# Editing a minibinder against Rpo4

The target was DNA-directed RNA polymerase subunit Rpo4 from Methanobacteriales.

Target sequence: MIGKKIIESEPIQSVKVKEALEEFSQENELNYEQNITLNHLSRFKRYSVEDSEKIISELKDKIGLRHKVAVRIVDLIPQDLSDLRLIFAKEATHIEKEQMEDILEILDQYTIIE

Starting binder: GEEEALEIVKEALEELEEEDDEFRLFRSENLTLFVSFDFGILFAKDKNGKPLLIVGSLLGLSPEEIKKKIIEAFKEFLSQ

Folding the sequences together gives this model.
């Protein structure tokens, strides 16, 4: 009955969750499970929050990818066509080789942080 | 108010079970939630983006156990 209160739902990139947890930790002591989560999210190479949002927008606007696929790309950080083919095989998304090359060119414009 | 916020959390958890995302965002008028079953976490923010609450779970819990823990933690937070 009240379930109409959610306005939007969507997948989000893991670096935004890391950022939110770090902001929370500035004013609060993290418990054991929260520290495990932050440590896990900190071990992976990621784009910055700002860059990940730019990449997602470019992938959606210039390539036409669905939001879910764009988020998966920024989280998985494909290095070559082989990586992209695995991603698209799981997403049931038709994609041309030229589009995959354009995706890699977009990603090359941004720096990965550790 | 608080009962509406709790229903939003319950609705978000039900939707998350249908999706395969690692993290999913849910937005309402006054509340934004980041939720993951893989990490057993709910992160809540107010309408201004300020973090309110993070709920974690123990590894190895079933989805039903994770949902119960998240709901209980959120109820406790709202009662402050």
């Amino acid at each position: 009955m009240i379930g109409k209160k959610i306005i939007e739902s969507e997948p989000i990139q893991s670096v935004k969750v890391k950022e939110a947890l770090e902001e929370f930790s500035q004013e609060n002591e993290l418990n054991y499970e929260q520290n495990i989560t932050l440590n896990h999210l900190s071990r992976f190479k990621r784009y910055s929050v700002e860059d990940s949002e730019k990449i997602i927008s470019e992938l959606k606007d210039k390539i036409g990818l669905r939001h879910k696929v764009a988020v998966r790309i920024v989280d998985l950080i494909p290095q070559d066509l082989s990586d992209l083919r695995l991603i698209f095989a799981k997403e049931a998304t038709h994609i041309e080789k030229e589009q995959m090359e354009d995706i890699l060119e977009i990603l090359d414009q941004y720096t990965i942080i550790e | 108010g608080e009962e509406e916020a709790l229903e939003i959390v319950k609705e978000a958890l039900e939707e998350l079970e249908e999706e395969d995302d690692e993290f999913r965002l849910f937005r309402s008028e006054n509340l934004t939630l980041f939720v993951s079953f893989d990490f057993g976490i709910l992160f809540a923010k107010d309408k201004n983006g300020k973090p309110l609450l993070i709920v974690g779970s123990l590894l190895g819990l079933s989805p039903e156990e994770i949902k119960k823990k998240i709901i209980e933690a959120f109820k406790e937070f709202l009662s402050q």

All structures and outcomes here come from comparing computed models, and none was measured.

## The paired strand and its surroundings

Design 1 combined p.Leu25Val and p.Lys75Glu. Binder Leu25, in the first strand, shared a backbone hydrogen bond with target Glu10 and rested against target Ile12. Binder Lys75, in the second helix, had no lasting contact. The binder with both edits was predicted to be a hit comparable to the start, which remained the current lead. Binder Val25 kept both contacts and also leaned on target Glu10, so a shorter side chain seemed tolerable.

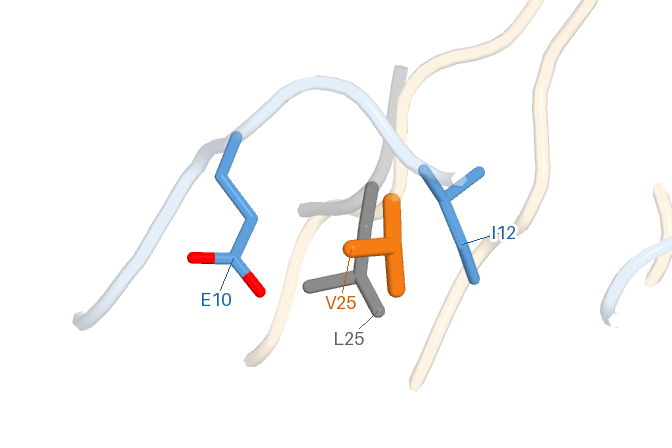
The p.Leu25Val edit beside target Glu10 and Ile12, with the old side chain gray, the new one orange and target residues blue. Throughout, dashed lines are the polar contacts of just the one model drawn; the description keeps to bonds found in a majority of the models.

Design 2 carried p.Glu15Leu and p.Leu53Ile. Binder Glu15, in the first helix, hydrogen-bonded to target Ser9; binder Leu53, in the fourth strand, grazed target Phe24. Annotation for the pair: probably a far worse binder, as modelled. No reliable placement emerged. Leucine's side chain cannot hydrogen-bond to serine, but either edit could have been responsible.

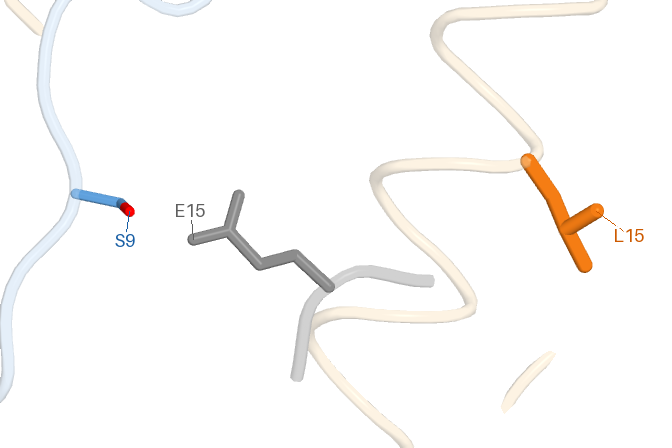
The p.Glu15Leu edit near target Ser9, overlaid on the earlier pose.

Design 3 joined p.Leu25Lys, at the contact with target Glu10 and Ile12, to p.Ile54Met. Binder Ile54, in the fourth strand, nestled against target Leu21, Phe24 and Gln34, its backbone hydrogen-bonding to the last. Looked at this pair; predicted call: greatly reduced binding. The complex was too uncertain to interpret, though a charge beside target Ile12 or a longer side chain near target Phe24 might have fitted poorly.

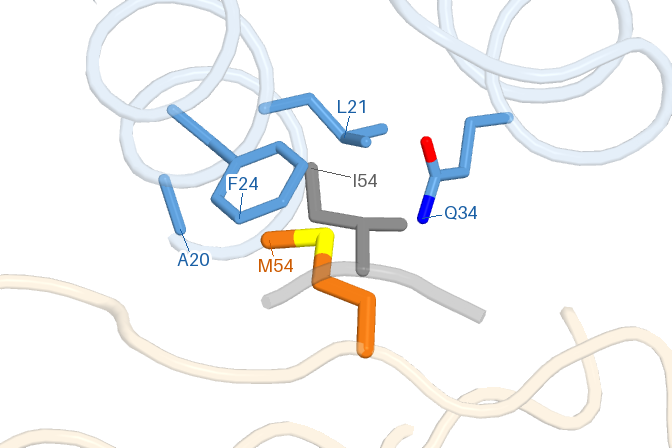
The p.Ile54Met edit among target Ala20, Leu21, Phe24 and Gln34.

Design 4 made p.Leu25Gln alone, again replacing the leucine beside target Glu10 and Ile12. Against the current lead, it tied on predicted affinity. Glutamine preserved both contacts, suggesting that backbone pairing mattered more here than a hydrophobic side chain.

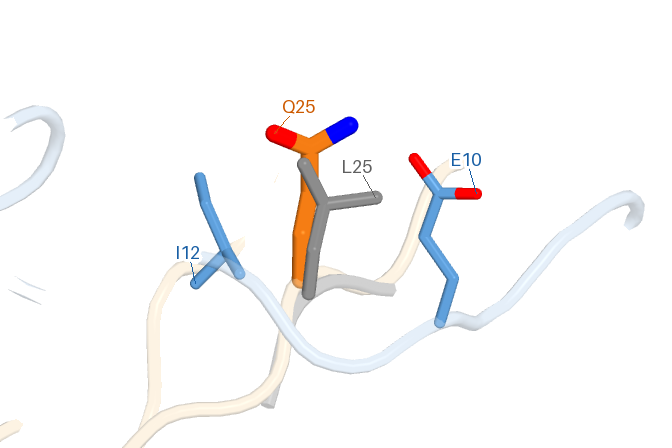
The p.Leu25Gln edit beside target Glu10 and Ile12.

Design 5 paired p.Glu29Leu with p.Ile54Met. Binder loop residue Glu29 skimmed target Ile7, while binder Ile54 met target Leu21, Phe24 and Gln34. With these on the binder, predicted binding was sharply down versus the current lead. No dependable pose formed. Two losses now shared methionine at binder position 54, casting suspicion on it without isolating it.

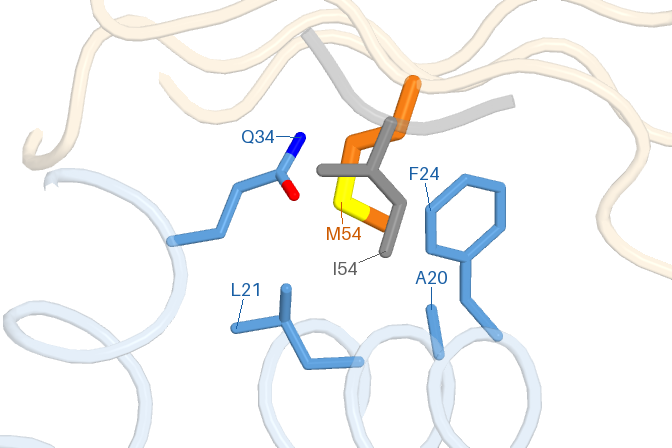
The p.Ile54Met edit with target Ala20, Leu21, Phe24 and Gln34.

Design 6 introduced p.Ala12Val and p.Phe26Met. Binder Ala12, in the first helix, brushed target Ile6; binder Phe26, in the first strand, lay against target Ile6 and Ser9. The binder with both was predicted to be a much weaker hit than the current lead. Its placement was unresolved. Losing the flat ring and putting a beta-branched residue in a helix were both plausible costs.

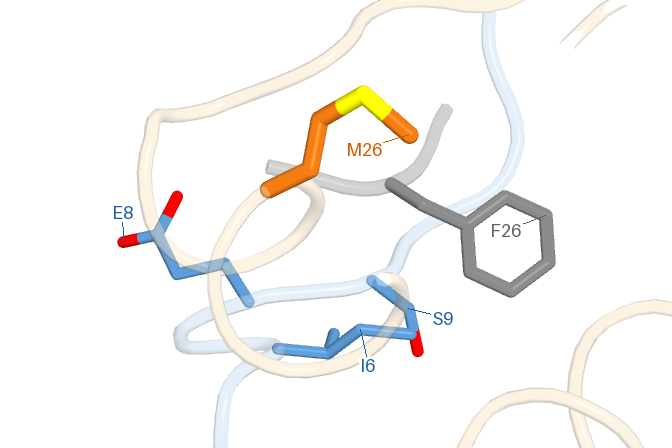
The p.Phe26Met edit near target Ile6, Glu8 and Ser9, overlaid on the earlier pose.

## The loops flanking the paired strand

Design 7 combined p.Phe23Tyr and p.Ser28Ala. Binder Phe23 paired its backbone with target Ile12 and sat among target Ile12, Ser14, Val17 and Leu41. Binder Ser28 lightly touched target Lys5 and Ile7. Computed annotation: probably a much worse binder. Without a trustworthy pose, contacts could not explain why.

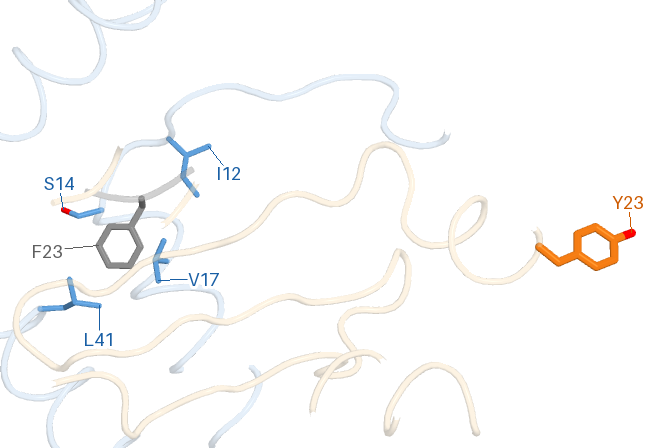
The p.Phe23Tyr edit near target Ile12, Ser14, Val17 and Leu41, overlaid on the earlier pose.

Design 8 made only p.Phe23Tyr, changing the ring in that same patch. Looked at singly, its predicted call was essentially unchanged binding. Tyrosine retained the backbone bond and its neighbors except target Leu41. The previous loss therefore pointed to p.Ser28Ala or the combination; perhaps the serine helped shape its loop.

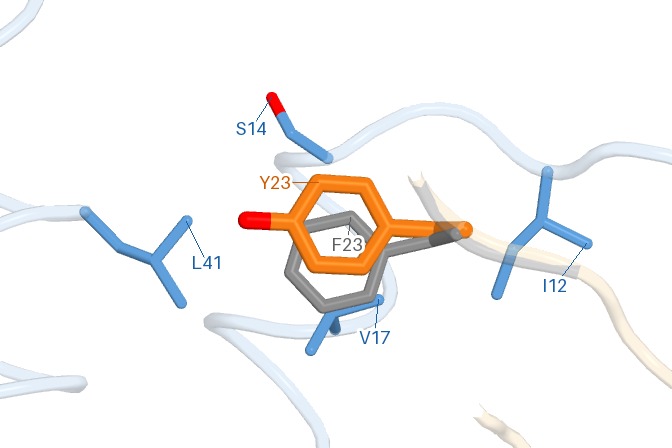
The p.Phe23Tyr edit among target Ile12, Ser14, Val17 and Leu41.

## The loops and strands across the binding face

Design 9 carried p.Leu25Val and p.Leu58Arg. Binder Leu25 met target Glu10 and Ile12, and binder loop residue Leu58 rested on target Glu33. Against the current lead, the variant won by a wide margin on predicted affinity, and both edits were carried forward.

Binder Val25 behaved as in design 1, while binder Arg58 only grazed target Glu33 and Ile36. Binder Glu19 gained a salt bridge to target Lys68, binder Leu59 reached target His40, and binder Phe39 exchanged target Thr37 for Leu41. Arginine may have suited the nearby acidic side chain better than leucine, but it formed no salt bridge and was never tested alone.

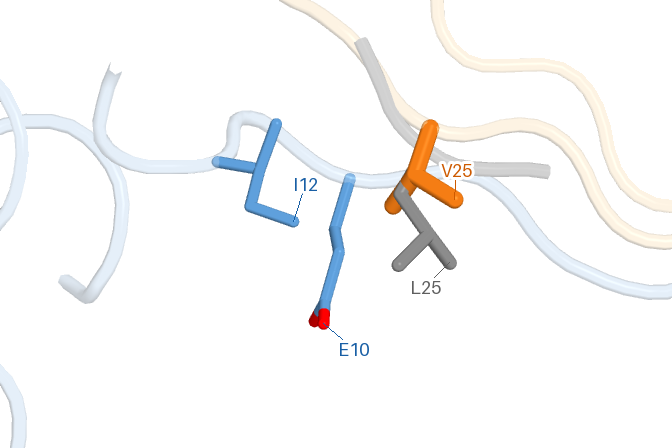
The p.Leu25Val edit against target Glu10 and Ile12.

Design 10 introduced p.Glu22Thr and p.Leu52Thr. Binder loop residue Glu22 sat near the similarly charged target Asp75; binder Leu52, in the fourth strand, had no persistent target contact. With these on the binder, modelled binding was down versus the current lead. Binder Thr22 hydrogen-bonded to target Arg72, but the pose shifted. New contacts with target Glu33 and Gln34 apparently failed to offset lost packing on target Lys5 and the lost bridge from binder Glu19 to target Lys68.

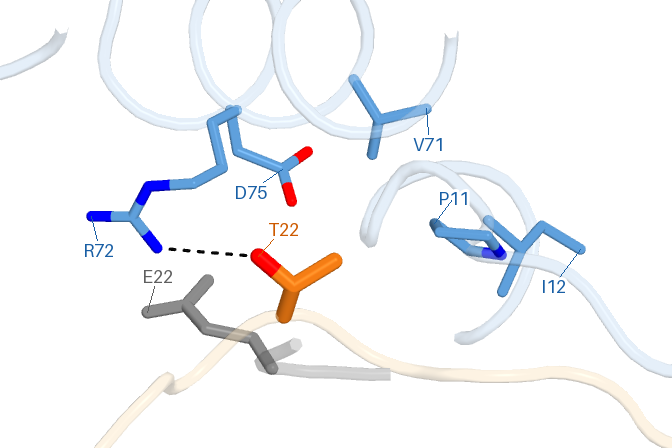
The p.Glu22Thr edit near target Pro11, Ile12, Val71, Arg72 and Asp75.

Design 11 isolated p.Leu52Thr, at the leucine with no regular target partner. The binder with this edit was a far weaker predicted hit than the current lead. Threonine made no lasting contact either, yet binder Phe39, Leu59 and Lys69 lost target Leu41, His40 and Glu33, respectively. The leucine probably supported the fold that positioned them.

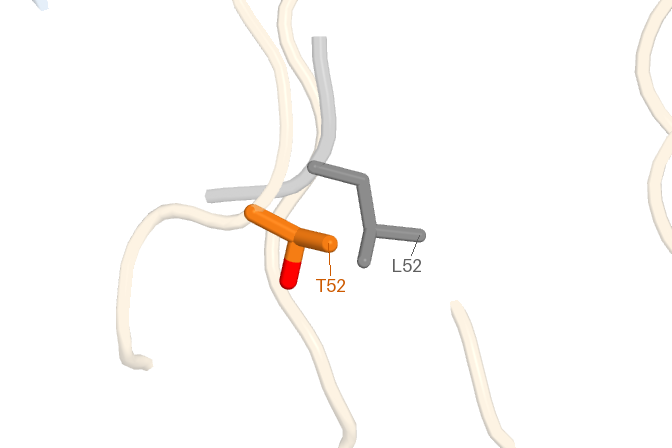
The p.Leu52Thr edit, with no target residue near enough to draw.

Design 12 paired p.Phe23Tyr, in the patch around target Ile12, with p.Arg27Val. Binder Arg27, in the first strand, made backbone bonds with target Ile7 and Glu8, also packing and salt-bridging with the latter. Annotation from the prediction: probably a far worse binder. Tyrosine kept its site's contacts, but valine could not keep the salt bridge, and binder Glu19's bridge to target Lys68 gave way to a backbone hydrogen bond. Tyrosine's earlier neutrality made losing arginine the likelier cause.

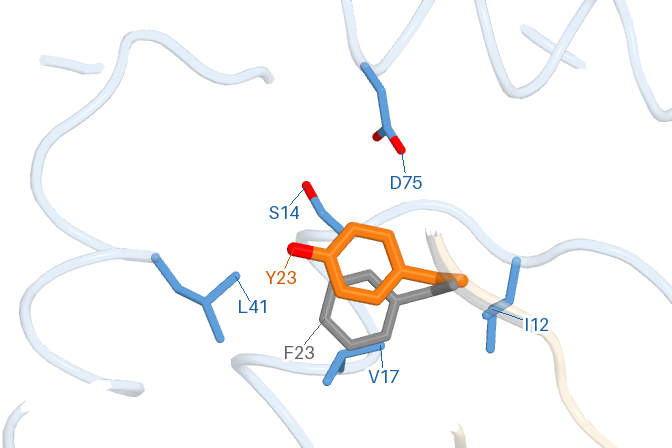
The p.Phe23Tyr edit with target Ile12, Ser14, Val17, Leu41 and Asp75.

Design 13 made p.Glu22Thr alone, removing the negative charge near target Asp75. Looked at this edit; predicted call: reduced binding. Threonine made only glancing contacts, the pose moved, and binder Glu19 and Asp21 lost their bridges to target Lys68. Disturbing the acidic loop seemingly cost more than relieving the repulsion gained.

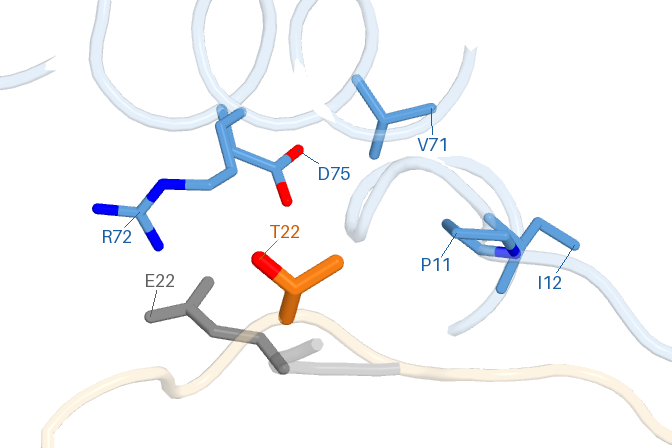
The p.Glu22Thr edit beside target Pro11, Ile12, Val71, Arg72 and Asp75.

Design 14 combined p.Ala12Val and p.Ser57Ala. Binder Ala12 brushed target Ile6, and binder loop residue Ser57 skimmed target Glu33, Ile36 and Thr37. Against the current lead, the variant lost heavily on computed affinity. Binder Val12 pressed against target Ile6 while binder Glu11 lost that contact, and binder Ala57 grazed only target Glu33. Binder Asp21 and Phe39 also lost target Lys68 and Leu41, respectively. Crowding by valine would fit design 6 too, but neither edit was isolated.

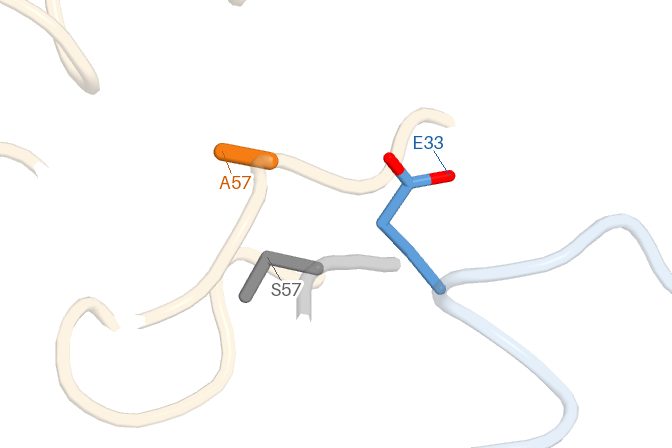
The p.Ser57Ala edit beside target Glu33.

## Around the fourth strand

Design 15 carried p.Pro51Glu and p.Ile54Val. Binder loop residue Pro51 rested on target Phe24, and binder Ile54 met target Leu21, Phe24 and Gln34. With both on the binder, predicted binding was up, and this became the current lead. Binder Glu51 still touched target Phe24, and binder Val54 gave up only target Leu21. Salt bridges from binder Asp20 to target Lys68 and binder Arg27 to target Glu8 disappeared, so the contacts did not explain the gain.

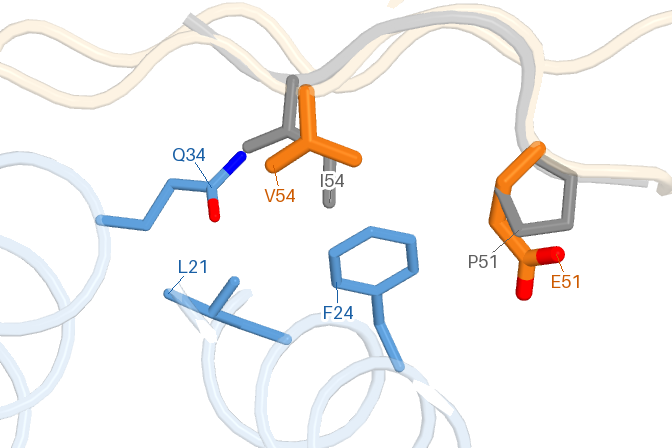
The p.Ile54Val and p.Pro51Glu edits near target Leu21, Phe24 and Gln34.

Design 16 made p.Glu51Thr, replacing the glutamate lying against target Phe24. The binder with this edit was predicted to be a stronger hit than the current lead, and replaced it. Threonine held the contact, and binder Asp20 regained its bridge to target Lys68. A compact, uncharged side chain plausibly suited the aromatic ring better than glutamate did.

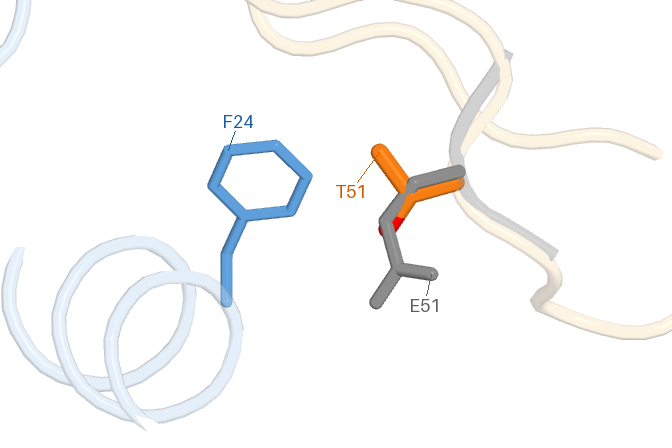
The p.Glu51Thr edit beside target Phe24.

Design 17 introduced p.Ser28Ala and p.Gly56Phe, both in loops. Binder Ser28 lightly touched target Lys5 and Ile7, as binder Gly56 did target Glu33, Gln34 and Thr37. Modelled annotation: probably a much worse binder. Alanine kept its faint contacts, phenylalanine found no stable partner, and binder Val54 lost target Gln34. Binder Arg24 also lost its bond to the backbone of target Ser9. The loop may have needed glycine's smallness or flexibility, although p.Ser28Ala was already suspect.

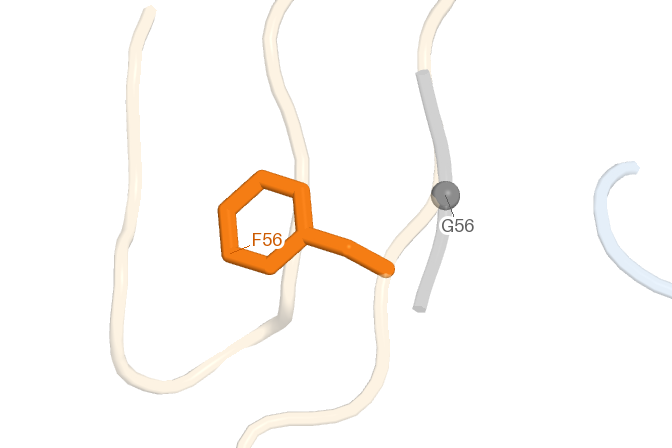
The p.Gly56Phe edit, with the old binder overlaid on the new pose and no target residue near enough to draw.

## The whole interface

Design 16 was the best overall, with a confidently modelled interface and far better predicted binding than the start. Its net edits were p.Leu25Val, p.Pro51Thr, p.Ile54Val and p.Leu58Arg.

Final binder: GEEEALEIVKEALEELEEEDDEFRVFRSENLTLFVSFDFGILFAKDKNGKTLLVVGSRLGLSPEEIKKKIIEAFKEFLSQ

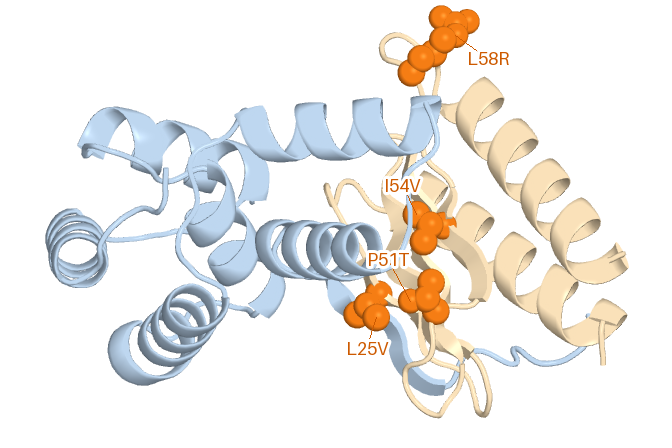
The final complex, with the target pale blue, the binder pale orange and side chains that differ from the start as orange spheres.

The predictions favored backbone pairing of binder positions 23, 25 and 27 with the target stretch from Ile7 to Ile12. On the binder, position 23 accepted phenylalanine or tyrosine, and 25 accepted leucine, valine or glutamine. Binder Phe26 and Arg27 appeared worth keeping, although the arginine's salt bridge proved dispensable.

Against the target's helices, the favored design placed hydrophobic binder Phe34, Phe39, Phe43 and Leu59, with compact binder Thr51 and Val54 beside target Phe24. Complementary charges completed the site: binder Glu19, Asp20 and Asp21 faced target Lys68 and Arg72, while binder Arg58 and Lys69 lay near target Glu33.

The predictions disfavored threonine at binder positions 22 and 52, showing that an apparent charge clash or a residue without target contacts can be worth preserving. On the weaker evidence of paired edits, they also favored avoiding valine at binder position 12, alanine at 28, methionine at 54 and a bulky ring at 56.